Student: The target is Gp33, a viral late promoter transcription accessory protein.

Target sequence: MIEISKIDFSMKVEEKARTKELSLIESCLEVAEELDIDPADIPKLIYPALKDKIEYEGVQAKQIKSSNTSTLEQFF

Starting binder: SPAEARSLYADSLVLSRLAAAFIRQAGEKLRSDRREAKRLARKAARTLKKNNKVYRRLAKVGPPPIVAILQRGIDSNKRAVAALEKAAN

Tutor: All structures and outcomes here are computed predictions, untested by experiment.

Student: What does Y9I+I66L do to the starting binder?

Tutor: It ranks worse, so the start remains the parent, the design we build on. Binder Y9 hydrogen-bonds to the backbone of target T69 and E73 and rests against L72 and F76, while binder I66 meets target L72 and F75. The variant has no reliable pose, so its contacts are unknown.

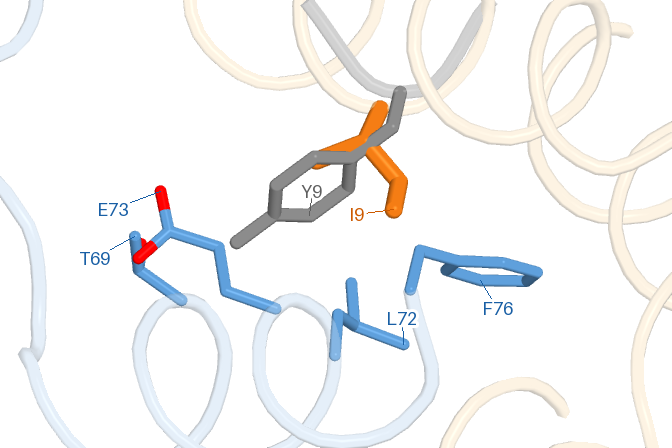
Y9I beside target T69, L72, E73 and F76, with the old side chain gray, the new one orange and target residues blue. In every panel, a dashed line is a polar contact in that particular model; a bond that most other predictions lack is treated as absent in the text.

Student: And A21S+R39F?

Tutor: It is predicted to bind worse. In the parent, binder A21 grazes target L29, and binder R39 forms a salt bridge with target E33. Serine adds polarity beside a leucine, and phenylalanine cannot pair with an acid. Either may matter, but no dependable pose emerges.

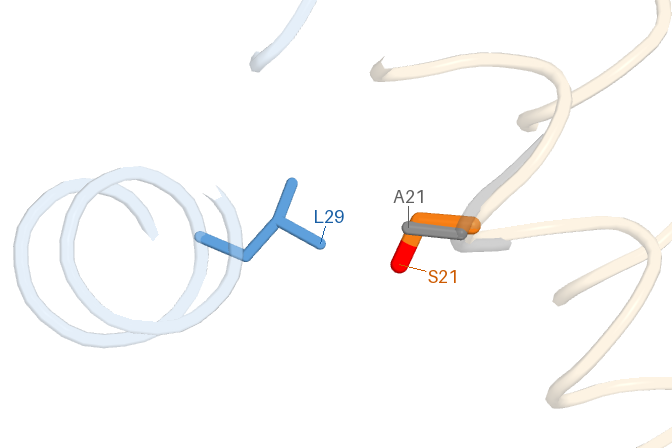
A21S beside target L29.

Student: What about V14R+K50I?

Tutor: That pair is expected to hurt. Binder V14, on helix 1, nestles against target P43 and I46, and binder K50, on helix 2, against target A40. A long, charged arginine plausibly suits valine's nonpolar spot poorly, though the variant cannot be placed with confidence.

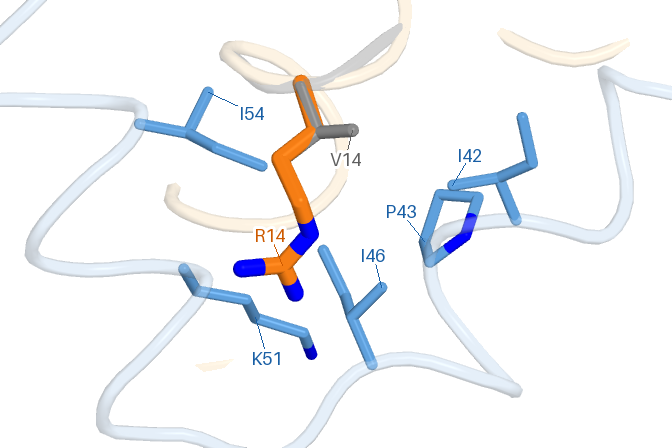
V14R, overlaid on the parent's pose, among target I42, P43, I46, K51 and I54.

Student: How does R24S+L70P fare?

Tutor: It ranks worse, with no trustworthy pose. Serine cannot reproduce binder R24's salt bridge to target E26. Binder L70 lies against target L72, and proline there could both remove that packing and distort helix 3.

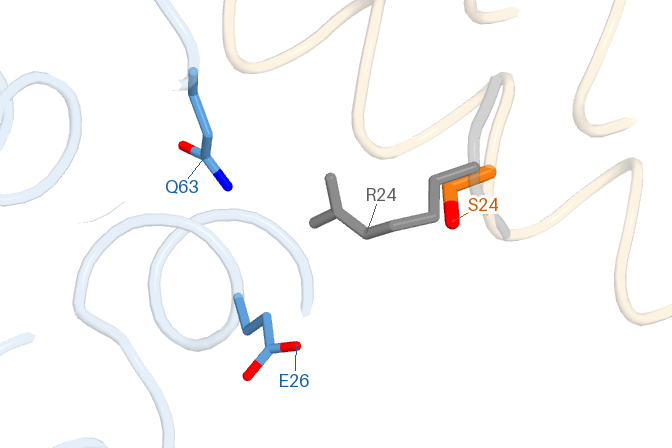
R24S near target E26 and Q63.

Student: What happens with R39K+K50Q?

Tutor: The ranking is about the same, and the parent stays. Binder K39 does not keep arginine's bridge to target E33, while binder Q50 touches target A40 as lysine does. Apparently neither that bridge nor a charge at position 50 is essential.

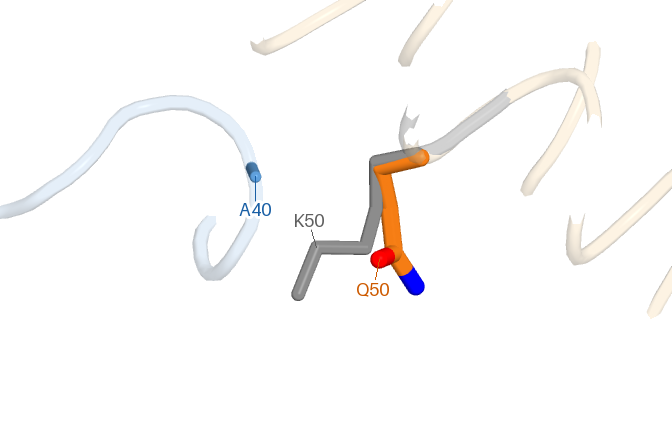
K50Q beside target A40, with the parent overlaid on the new pose.

Student: And Y9I+R72N?

Tutor: This design is predicted to bind worse, and its placement is uncertain. Binder R72 only brushes target N68, whereas binder Y9 has backbone hydrogen bonds and packing against target L72 and F76. Suspicion falls on Y9I, shared with the first design, though it never appears alone.

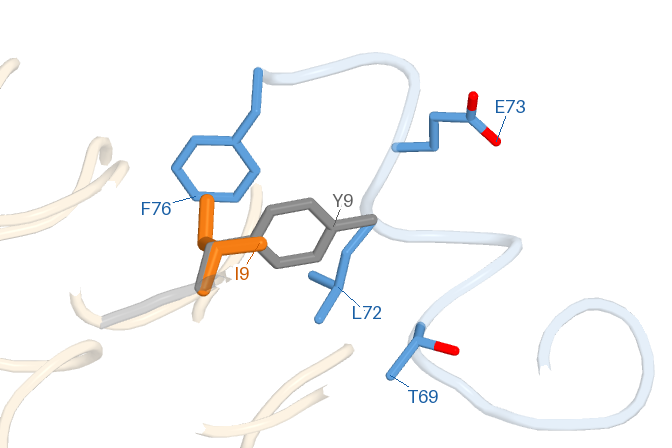
Y9I, overlaid on the parent's pose, near target T69, L72, E73 and F76.

Student: What does V14W+I69F do?

Tutor: It is expected to hurt. Binder V14 already fits against target P43 and I46, and binder I69 against target T71 and L72. Large aromatic rings may crowd these sites, but there is no reliable pose to confirm it.

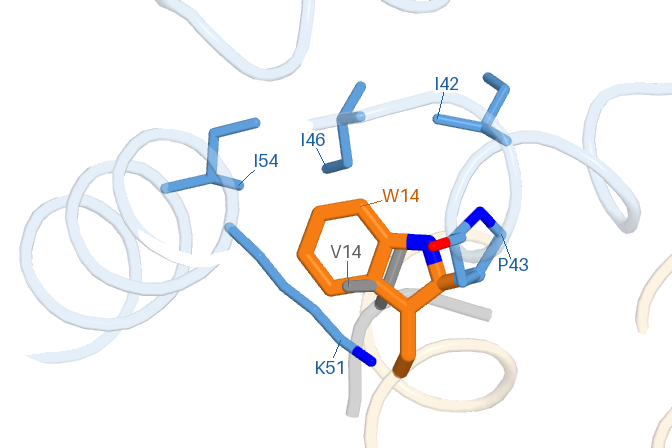
V14W among target I42, P43, I46, K51 and I54.

Student: How about S12Q+P65A?

Tutor: It ranks roughly level with the parent and is not kept. Binder Q12 just reaches target L72, where serine has no steady partner, and binder A65 retains proline's contact with target F75. Binder Y9 loses its hydrogen bond to target T69, and binder P63 leaves target F76, at little apparent cost.

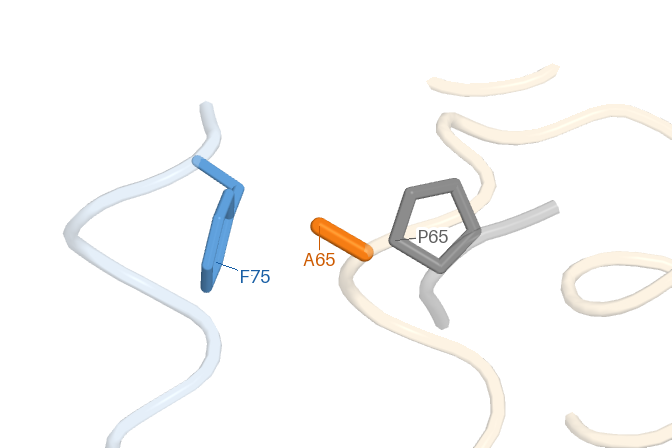
P65A beside target F75.

Student: And Y9Q+I69V?

Tutor: Predicted binding is essentially unchanged, so the parent stands. Of tyrosine's partners, binder Q9 keeps only target F76. Binder V69 holds target L72 but loses T71. Position 9 thus seems not to require a ring, and isoleucine's trouble may lie in its branched shape or lack of polarity.

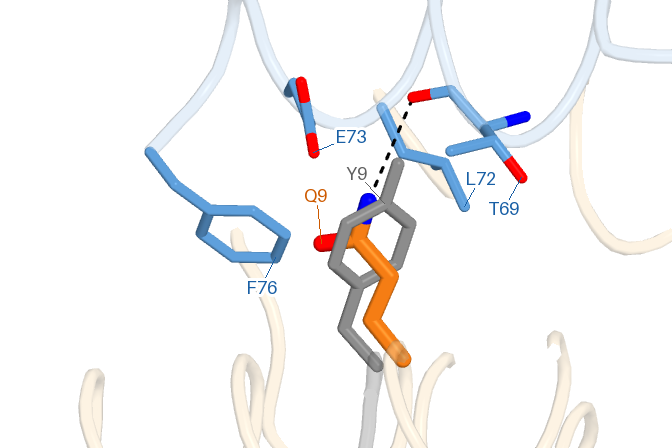
Y9Q near target T69, L72, E73 and F76.

Student: What comes of L13V+A21S?

Tutor: It ranks about the same and is set aside. Binder V13 still meets target E55 and T69, and binder S21 still grazes target L29. Salt bridges to target E26 and E33 disappear, suggesting they contribute little. Serine's acceptability here points toward R39F in the earlier pair, for reasons beyond a lost bridge.

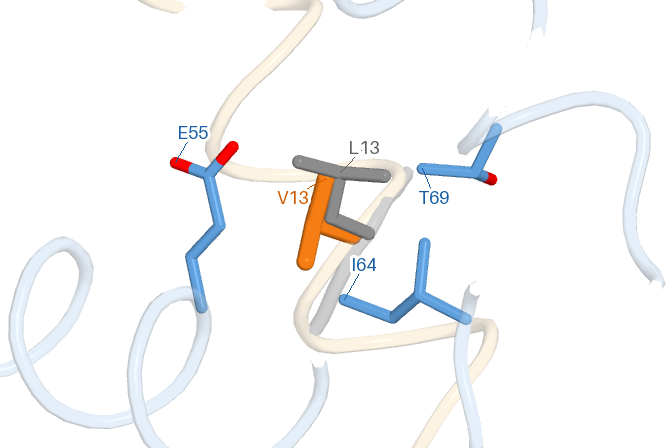
L13V near target E55, I64 and T69.

Student: What about A5R+R39I?

Tutor: That design ranks worse and has no convincing pose. Binder A5 skims target F76, where arginine adds bulk and charge, while isoleucine cannot make binder R39's bridge to target E33. Both nonpolar replacements at 39 accompany setbacks and lysine does not, so the position may prefer a polar residue.

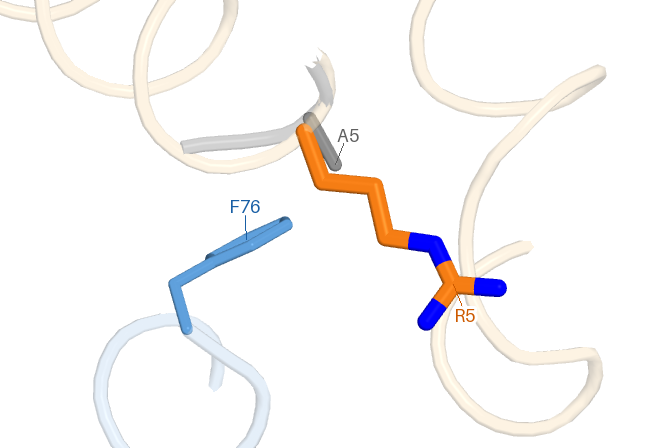
A5R beside target F76.

Student: And A10L+K50R?

Tutor: It is predicted to bind far better and becomes the parent. Where binder A10 hardly reaches target K51, leucine lies against both K51 and E55, probably using the nonpolar stretches of their side chains. Binder R50 keeps the packing on target A40, adding a hydrogen bond to its backbone and a salt bridge to D41, though it approaches the target's positive K44. Binder R6 also gains bridges to target D52 and E55, and binder V14 reaches target I54. This pair alone cannot apportion the credit.

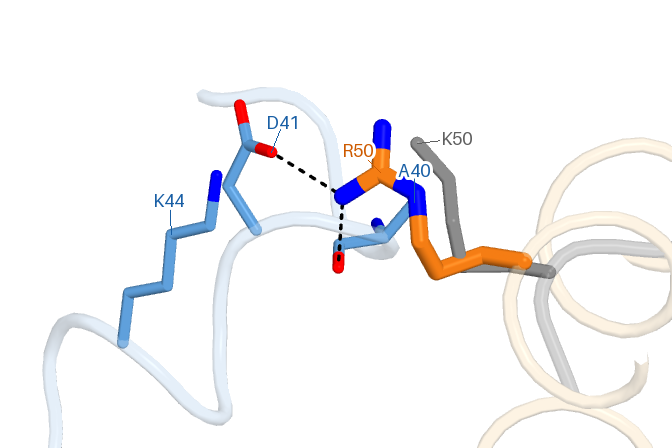
K50R near target A40, D41 and K44.

Student: How does Y9F+K43I compare with that parent?

Tutor: It ranks worse. Binder F9 keeps tyrosine's packing on target L72, E73 and F76 and adds T69. At binder position 43, a salt bridge to target E33 gives way to packing on P39. Losing the hydroxyl or the charge may outweigh the added contacts.

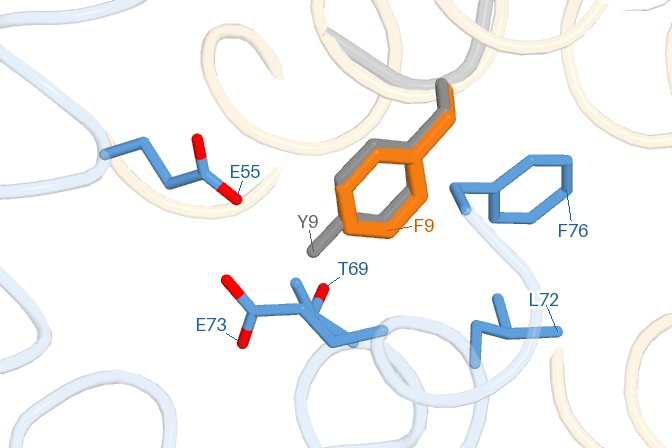
Y9F among target E55, T69, L72, E73 and F76.

Student: And L10G+I69V?

Tutor: This is expected to hurt greatly. Binder G10 gives up leucine's packing and scarcely touches target K51, and binder R6 loses its bridge to target D52. Binder V69 keeps target T71 and L72 but loses F75. Since I69V is tolerated in an earlier pair, glycine is the likelier cause, perhaps leaving a gap and loosening helix 1.

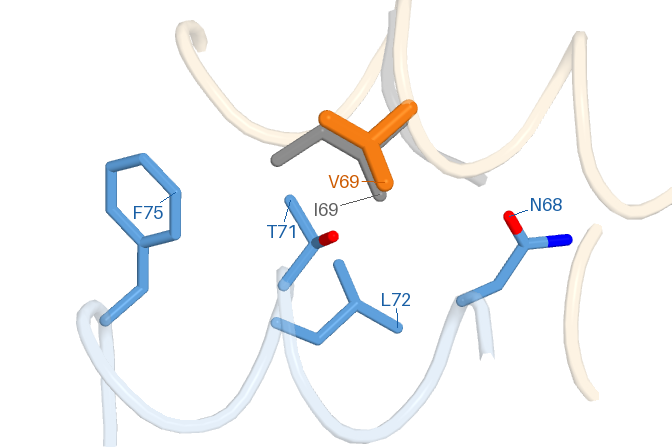
I69V near target N68, T71, L72 and F75.

Student: What does Y9F+F22W give?

Tutor: It is predicted to bind worse. Binder F9 again adds target T69, and binder W22 covers target L29 and P39 as phenylalanine does. The contacts do not explain the decline, although both Y9F designs fall behind, hinting that a polar tip is useful there.

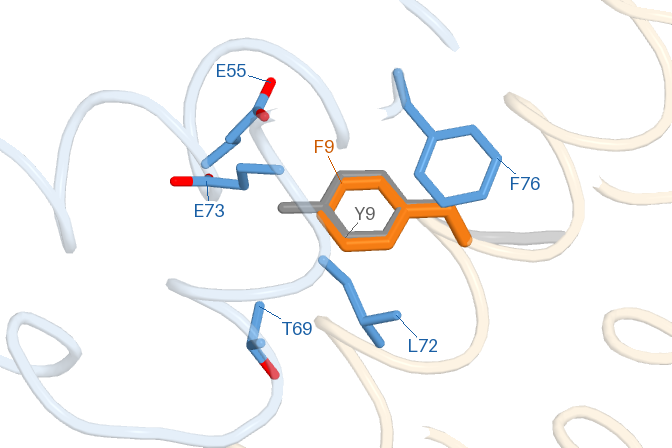
Y9F with target E55, T69, L72, E73 and F76.

Student: How about L15I+L58K?

Tutor: It ranks far worse. Binder I15 retains target P43 but loses A40, and binder K58 abandons leucine's contact with target F76. The pose shifts, separating binder Y9 from target L72 and binder P63 from target F76. Altered branching on helix 1 or a charge beside the target's aromatic patch could each be responsible.

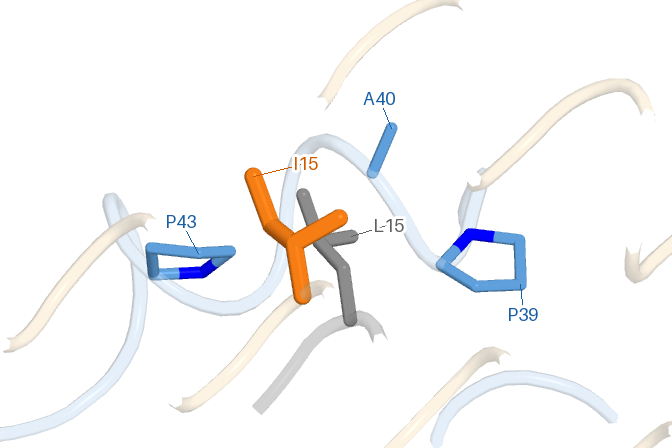
L15I near target P39, A40 and P43.

Student: And F22L+R50Q?

Tutor: This pair is predicted to bind better and is carried forward. Binder L22 keeps phenylalanine's contacts with target L29 and P39. Binder Q50 still rests on target A40, giving up the backbone hydrogen bond and the D41 bridge but also removing a positive charge near target K44. Binder V14 gains target K51, and binder K43 gains target P39. Less repulsion or a better leucine fit may explain it. Arginine's dispensability also suggests that A10L drives the earlier gain.

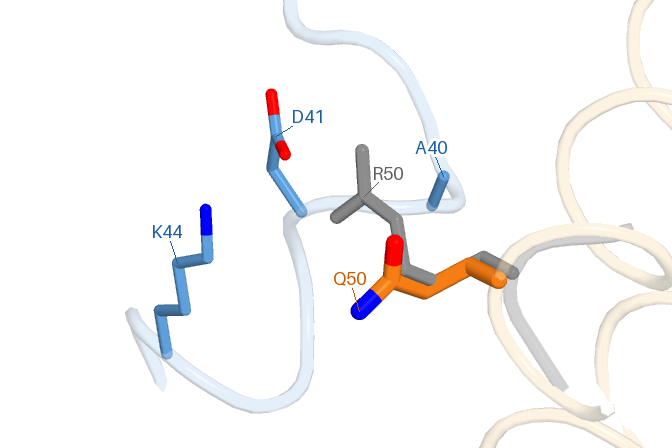
R50Q near target A40, D41 and K44.

Student: Which design ranks best overall?

Tutor: That last one, which carries A10L+F22L+K50Q relative to the start. It is predicted to bind far better than the start, with a confidently modelled interface.

Final binder: SPAEARSLYLDSLVLSRLAAALIRQAGEKLRSDRREAKRLARKAARTLKQNNKVYRRLAKVGPPPIVAILQRGIDSNKRAVAALEKAAN

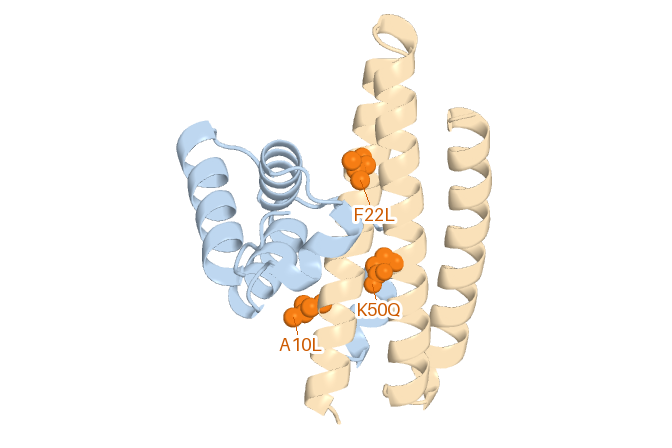
The final complex, with the target pale blue, the binder pale orange and side chains that differ from the start as orange spheres.

Student: What does this target want from a binder?

Tutor: The predictions favor a nonpolar face on binder helix 1: L10 against target K51 and E55, compact V14 against P43 and I46, L15 against A40 and P43, L18 against I25, L29 and I42, and L22 against L29 and P39. A second patch, target L72, F75 and F76, takes binder Y9 and the nonpolar L58, I66, I69 and L70.

Around these, the favored design is polar. Binder R6 pairs with target D52 and E55, binder R39 and K43 with target E33, and binder R46 with target D38, while neutral glutamine suffices at binder position 50.

Because the mutations come in pairs, the cautions are inferences. The predictions disfavor glycine at binder position 10, bulky residues at 14, isoleucine or phenylalanine at 9, nonpolar residues at 39, proline at 70, and L15I combined with a charge at 58.